Engineer: The target is a DUF1858 domain-containing protein from an Elusimicrobiota bacterium: MEEKIINPDWTLFEILEKYPQAENVLYSLGFAGVKNPVMKNTHARIMTLRKGCSHLGIEEKKVKEELEKAGFKISF
The starting design is a 75-residue minibinder: SNMLRNKLIDEGIEHLKKLIEKTKKHKDEEIKKAAEIVLNILETEREKISEQEAKDYLKAIDFLESEFEERKAAQ

The two are predicted to dock like this:
């Protein structure tokens, strides 16, 4: 079984380019910009998942749990 | 109306041009590429950008400037 590995130091844009199916999970976690066309072209291109957690006050543990429920694997 | 919308778009374009010049002095290819993408959108898709989107772009440009300044200070 192929693991869908997400590197937390990829930008949000890179994650969504590789795994478009992560969009809804990231949105539900509080990464509202992943569905906003303006923010996709700005914030998502320079914000890594790790930095986004820090800047938005989103717990890395919660992000890991929800991404793993959706079939991804991630280590912060 | 269109006057406010165009004023906001023009403001965004001017801020982006200044930011791009700053990224040449303190090299930051990620910020430069993002700024160039947004600049192209504002210059070539002006008629498709709503007033609210123009406001959102100005906020996003402020974000890019803040990120640039943070990265520059960390050098």
């Amino acid at each position: 079984m192929e693991e869908k590995i997400i590197n937390p130091d990829w930008t949000l844009f890179e994650i969504l380019e590789k795994y478009p199916q992560a969009e809804n999970v990231l949105y539900s976690l509080g990464f509202a910009g992943v569905k906003n066309p303006v923010m996709k072209n700005t914030h998502a291109r320079i914000m890594t998942l790790r930095k986004g957690c820090s800047h938005l006050g989103i717990e890395e543990k919660k992000v890991k749990e929800e991404l793993e429920k959706a079939g991804f694997k991630i280590s912060f | 109306s269109n006057m406010l919308r165009n004023k906001l778009i023009d403001e965004g374009i001017e801020h982006l041009k200044k930011l791009i010049e700053k990224t040449k002095k303190h090299k930051d290819e990620e910020i430069k590429k993002a700024a160039e993408i947004v600049l192209n959108i504002l210059e070539t898709e002006r008629e498709k950008i709503s007033e609210q989107e123009a406001k959102d772009y100005l906020k996003a440009i402020d974000f890019l400037e803040s990120e640039f300044e943070e990265r520059k200070a960390a050098q």
Where do they meet?

Analyst: At a helical patch of the target. From binder helix 2, I31, I37 and I41 rest against target I46, R45 and N41. Binder helix 3 covers target V38, T42, H43, I46 and M47 and forms a salt bridge to K51. All structures and binding changes here are computed, not measured.

Engineer: Round 1 is Y57→K + L64→K. Binder Y57 touches target V38, and L64 touches target T42 and I46. Is this variant worth pursuing?

Analyst: No, it is predicted to bind worse than the start, with no reliable pose. Two lysines probably put charge where nonpolar packing is needed, though their effects can't be separated.

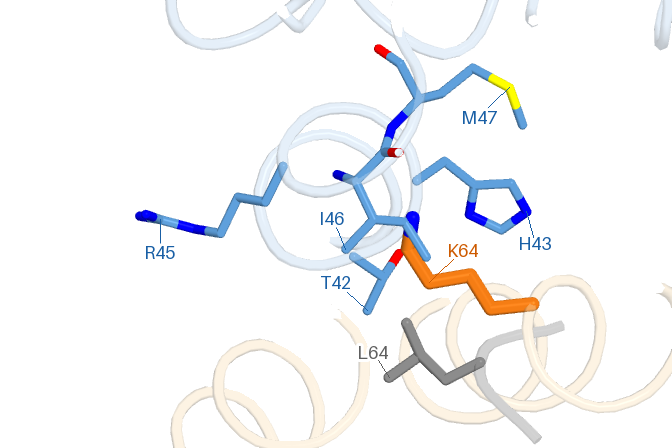
L64→K laid onto the earlier pose near target T42, I46 and M47, with the old side chain gray, the new one orange and target residues blue. Only one of the repeated predictions is pictured each time, with dashes for its possible hydrogen bonds; the text follows the consensus of the predictions, so the two can differ.

Engineer: Round 2 is L64→M + E67→N. Both old residues touch target I46, with L64 also meeting target T42 and E67 pairing with target K51. Is the variant a stronger binder than the running best?

Analyst: No, it is predicted to be weaker, and its placement is uncertain. Asparagine can't form the salt bridge, and flexible methionine may pack less well.

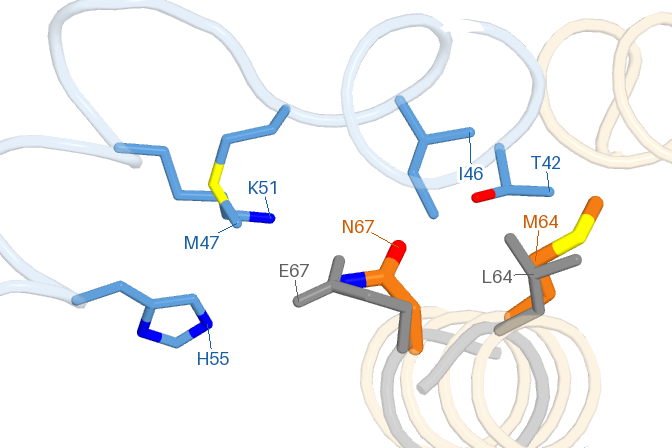
L64→M + E67→N beside target T42, I46 and K51.

Engineer: Round 3 is E45→Q, on binder helix 2, with no lasting target contact. What is its impact on binding strength?

Analyst: Predicted strength increases, so this becomes the running best. The mutation removes a negative charge, but the glutamine has no steady partner either, so contacts don't explain the gain.

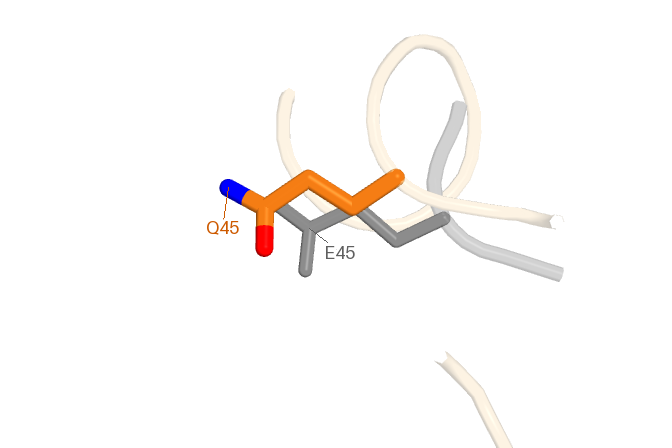
E45→Q, with no target residue close enough to draw.

Engineer: Round 4 is K7→G, in binder helix 1, where the lysine doesn't engage the target. Should it bind worse than the running best?

Analyst: No, it is expected to bind about the same, and it isn't kept. Glycine also stays off the target. Binder R71 no longer sits near the like charge of target K51, to no evident benefit.

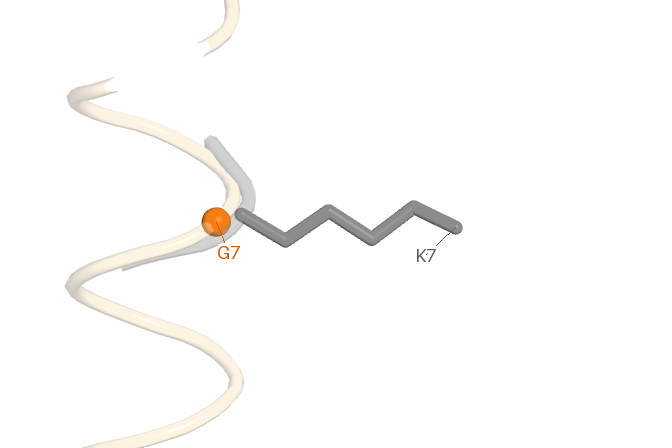
K7→G, with no target residue within drawing range.

Engineer: Round 5 is D56→I + F63→T. Binder D56 touches target V38, while F63 lies against target H43, I46 and M47. Would this mature affinity?

Analyst: No, predicted affinity erodes sharply, and no dependable pose emerges. Small, polar threonine probably can't replace the ring's broad packing, although D56→I may contribute.

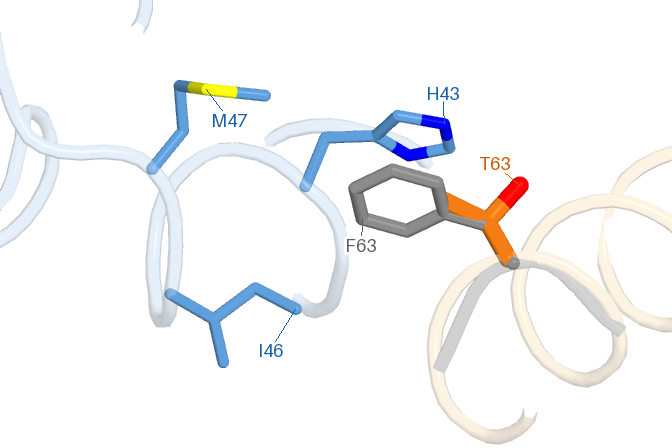
F63→T laid onto the earlier pose, beside target H43, I46 and M47.

Engineer: Round 6 is R5→K + A34→F. Binder R5 has no steady target contact, and A34, on helix 2, touches target R45. Is this an upgrade?

Analyst: Yes, a large predicted upgrade, and both mutations carry forward. K5 stays off the interface, while F34 packs against target T42, R45 and I46. The pose shifts: binder I37 moves to target T42, I41 gains target V38, D56 moves to target M39, and I31 leaves target I46. The ring covering more surface is the likelier cause, though it isn't tested alone.

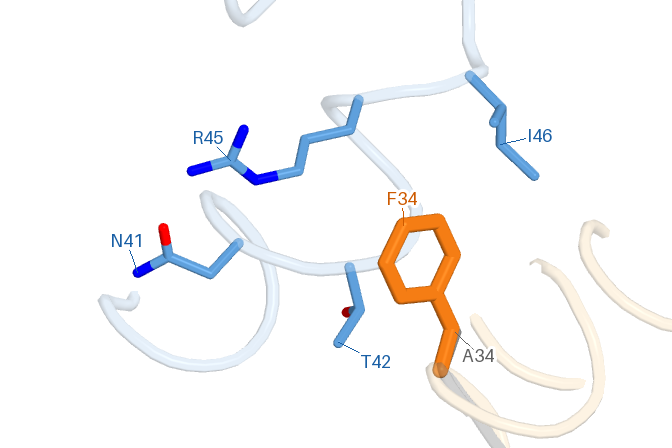
A34→F near target T42, R45 and I46, with the old binder laid onto the new pose.

Engineer: Round 7 is I41→L, where the isoleucine now touches target V38. Is it worth pursuing for binding?

Analyst: No, modelled binding is worse. Leucine still reaches target V38, but binder D56 loses target M39. The different branching may nudge the helices out of their fit.

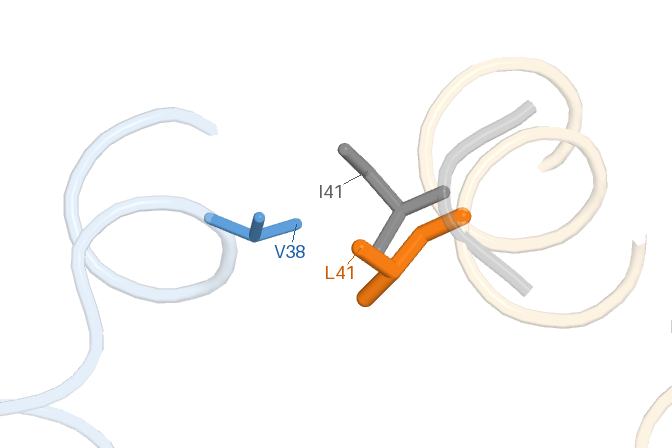
I41→L next to target V38.

Engineer: Round 8 is E30→R + F34→W. Binder E30 grazes target I46, and F34 covers target T42, R45 and I46. Is this stronger than the running best?

Analyst: No, it is predicted to be far weaker. W34 meets the same three residues and R30 has no steady partner, so contacts explain little. The larger ring may fit poorly, or the charge reversal may be unfavorable at a site bearing target R45 and K51.

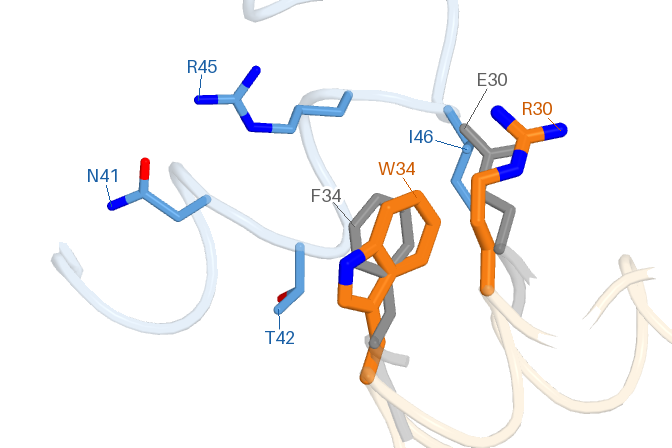
E30→R + F34→W with target T42, R45 and I46.

Engineer: Round 9 is Y57→R + E67→Q. Binder Y57 now hydrogen-bonds to target N36 and lies on V38 and M39. Binder E67 touches target I46 and pairs with K51. What happens to binding strength?

Analyst: Computed strength falls steeply. R57 only skims the tyrosine's partners, and Q67 keeps target I46 but trades the salt bridge for a hydrogen bond. Binder D56 loses target M39, and hydrogen bonds from binder D62 and the F63 backbone to target H55 disappear. Lost aromatic packing and lost charge pairing could both matter.

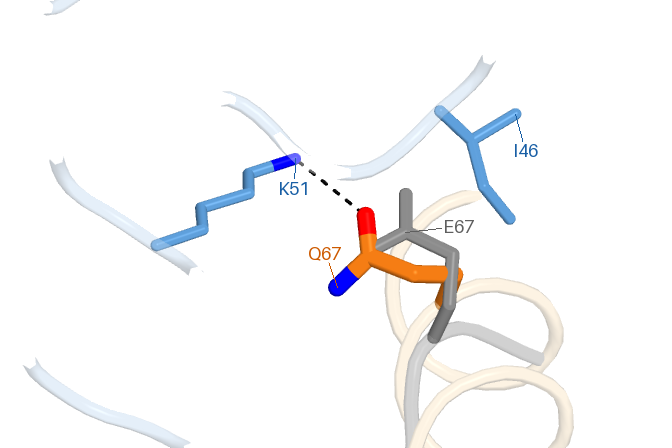
E67→Q beside target I46 and K51.

Engineer: Round 10 is E53→S + D56→Y. Binder E53 brushes target N36 and M39, and D56 rests on target A32 and M39. Should we expect worse binding than the running best?

Analyst: Yes, the prediction is far worse. S53 has no steady contact. Y56 keeps the aspartate's partners and adds a hydrogen bond to the backbone of target G33, but binder Y57 loses target V38 and D62 loses its bond to target H55. The bulky ring may gain its contacts by displacing its neighbors.

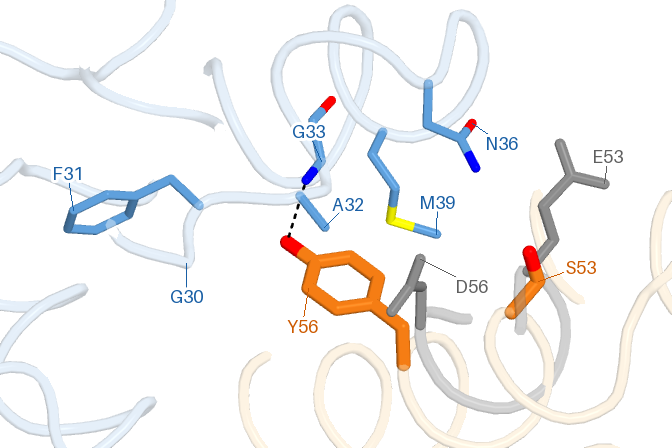
E53→S + D56→Y near target A32, G33, N36 and M39.

Engineer: Round 11 is I37→F + E67→R. Binder I37 sits on target T42, and E67 meets target I46 and K51. Would this count as affinity maturation?

Analyst: No, modelled affinity drops greatly, with no trustworthy pose. Arginine would face the like charge of target K51, and phenylalanine may crowd target T42. Either could be responsible.

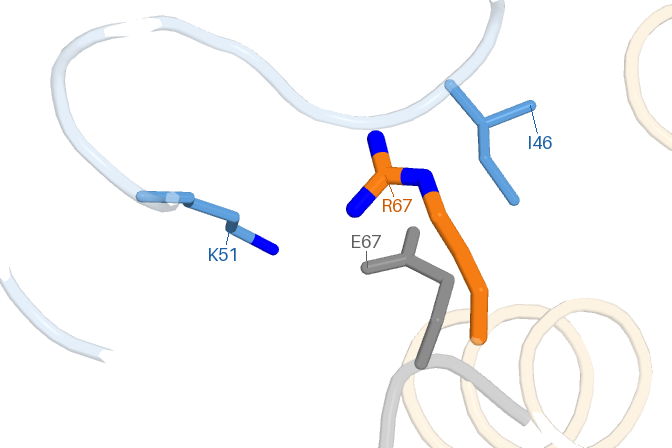
E67→R with target I46 and K51.

Engineer: Round 12 is E53→R + F63→H. Binder E53 lightly touches target N36 and M39. F63 nestles among target H43, I46, M47 and H55, its backbone bonding to that last histidine. Is this an upgrade?

Analyst: No, a large predicted downgrade, and the binder can't be placed reliably. Histidine's ring is probably too polar for that spot, though the charge reversal at 53 may also hurt.

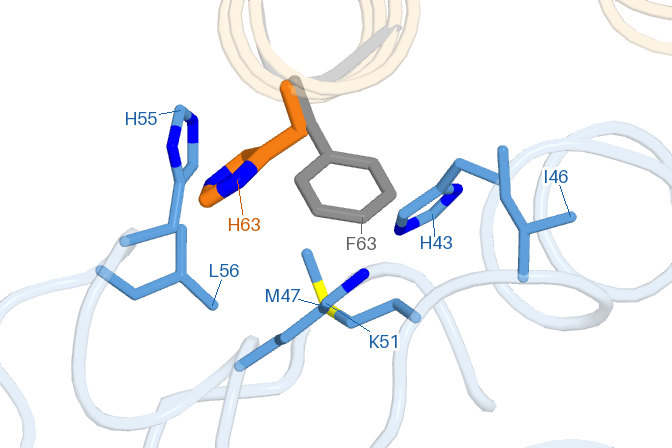
F63→H laid onto the earlier pose, among target H43, I46, M47 and H55.

Engineer: Round 13 is V38→T + I41→A. The binder's V38 touches target T42, and its I41 touches the target's own V38. Is this variant worth pursuing?

Analyst: Yes, it is predicted to bind better and becomes the running best. Binder T38 only grazes target V38 and T42, while A41 still packs against target V38. Less bulk may let the helix settle, which would fit leucine's failure to help at 41, but neither mutation is isolated.

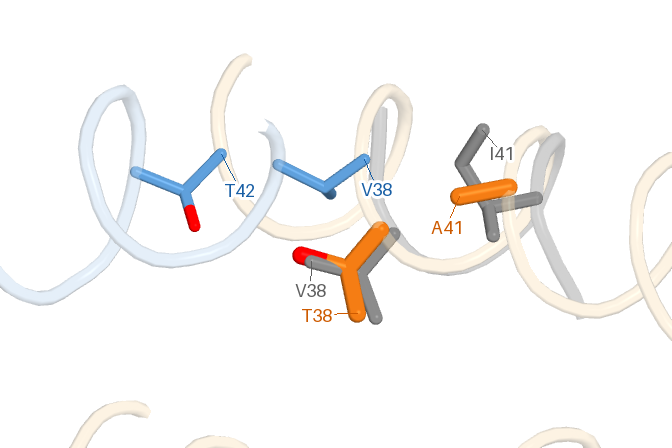
Binder V38→T + I41→A facing target V38 and T42.

Engineer: Round 14 is E70→Q, where the glutamate forms a salt bridge with target K51. Does it bind more strongly than the running best?

Analyst: No, predicted binding is equivalent, so E70 stays. Q70 makes only glancing contact with target K51. This bridge seems dispensable, perhaps because binder E67 already pairs with that lysine.

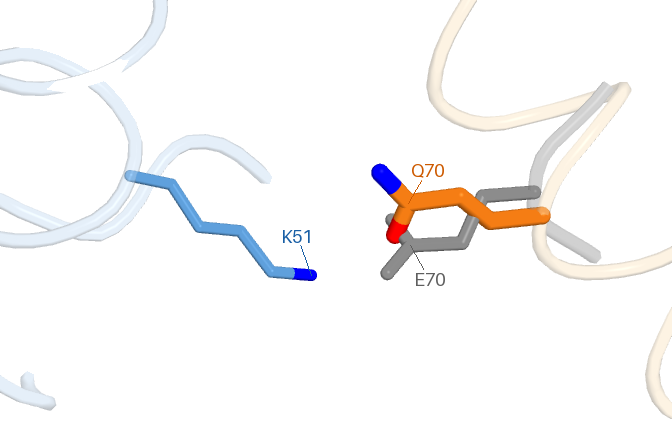
E70→Q beside target K51.

Engineer: Round 15 is F63→E, replacing the ring that lies among target H43, I46, M47 and H55. How does it affect binding strength?

Analyst: Predicted strength decreases greatly, and no convincing pose remains. Here position 63 alone is responsible, probably because the ring's packing is gone and a charge is costly to bury beside target I46 and M47.

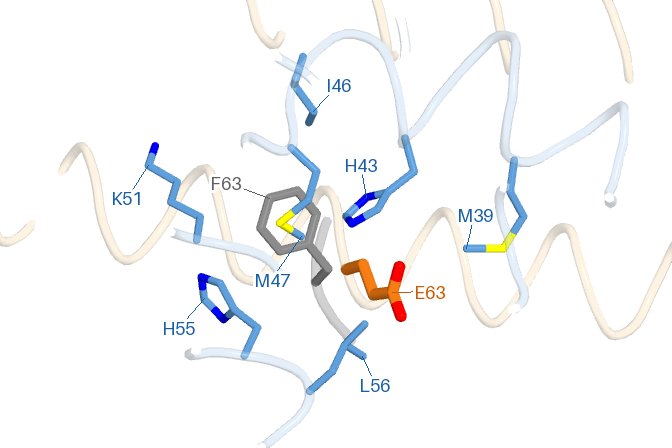
F63→E among target H43, I46, M47 and H55.

Engineer: Round 16 is F63→A, starting from those same contacts. For deciding what to keep, should it bind worse than the running best?

Analyst: Yes, it is expected to be worse, though less so than with glutamate. A63 touches only target L56. Binder E30 gains target I46 and D56 swaps target M39 for Y27, while binder K59 loses target L56 and D62 loses its bond to target H55. Alanine likely gives up the packing without adding a buried charge.

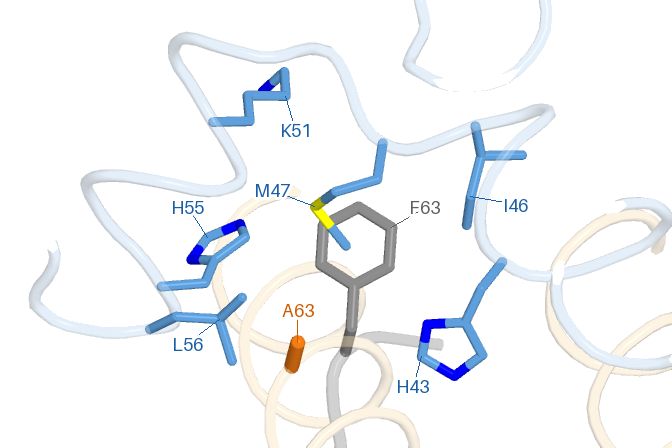
F63→A with target H43, I46, M47, H55 and L56.

Engineer: Round 17 is F34→V + Y57→I. Binder F34 covers target T42, R45 and I46, and Y57 engages target N36, V38 and M39. Is this an affinity-maturing change?

Analyst: No, computed affinity erodes severely. V34 keeps target T42 and I46 but misses R45, and I57 keeps only target M39. Binder E30 gains target I46, while D56 loses target M39. These shorter, branched side chains probably lack the rings' reach, but the loss can't be assigned to either alone.

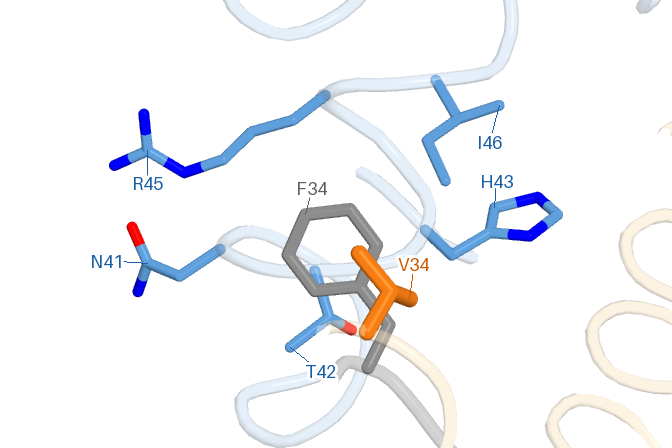
F34→V near target T42, R45 and I46.

Engineer: Round 18 is Q45→L + F63→I. Binder Q45 just brushes target V38, and F63 contacts target H43, I46, M47 and H55. Is it an upgrade?

Analyst: No, a predicted downgrade. L45 has no lasting contact. I63 keeps target H43, M47 and H55 but loses I46 and the backbone hydrogen bond. An aliphatic side chain seems only a partial substitute for the ring, although Q45→L may share the cost.

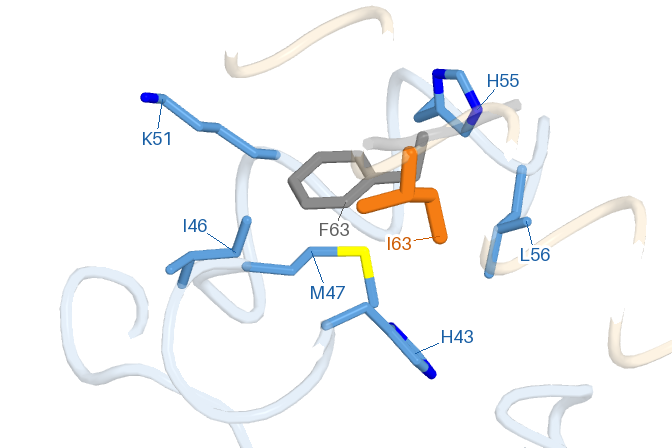
F63→I among target H43, I46, M47 and H55.

Engineer: Which design is best overall?

Analyst: The one from round 13, carrying R5→K + A34→F + V38→T + I41→A + E45→Q. It has a confidently modelled interface and is predicted to bind far better than the start: SNMLKNKLIDEGIEHLKKLIEKTKKHKDEEIKKFAEITLNALETQREKISEQEAKDYLKAIDFLESEFEERKAAQ

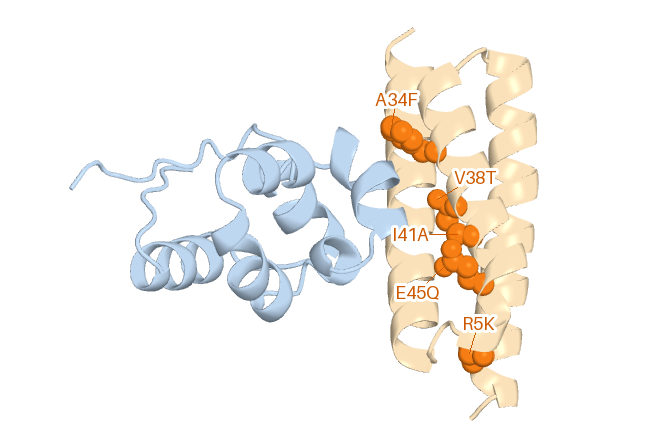
The final complex, with the target pale blue, the binder pale orange and side chains that differ from the start as orange spheres.

Engineer: So what does this target want from a binder?

Analyst: The predictions favor three aromatic side chains across binder helices 2 and 3. F63, the best supported, sits among target H43, I46, M47 and H55. F34 covers target T42, R45 and I46, and Y57 lies on target V38 and M39 while bonding to N36. Around them, binder E67 pairs with target K51, D62 bonds to target H55, and nonpolar I37, A60 and L64 fill in. Evidence for 34, 57 and 67 comes from paired mutations, while the charge at 70 appears optional.

They also favor threonine at binder 38 together with alanine at 41, and glutamine over glutamate at 45, for reasons the contacts don't reveal. They disfavor shrinking F63 or making it polar, leucine at 41, and combinations that put positive charge at 57, 64 or 67 or extra bulk at 37 or 56. At 34, variants with either a larger or a smaller side chain than phenylalanine fare worse, suggesting that fit matters more than size.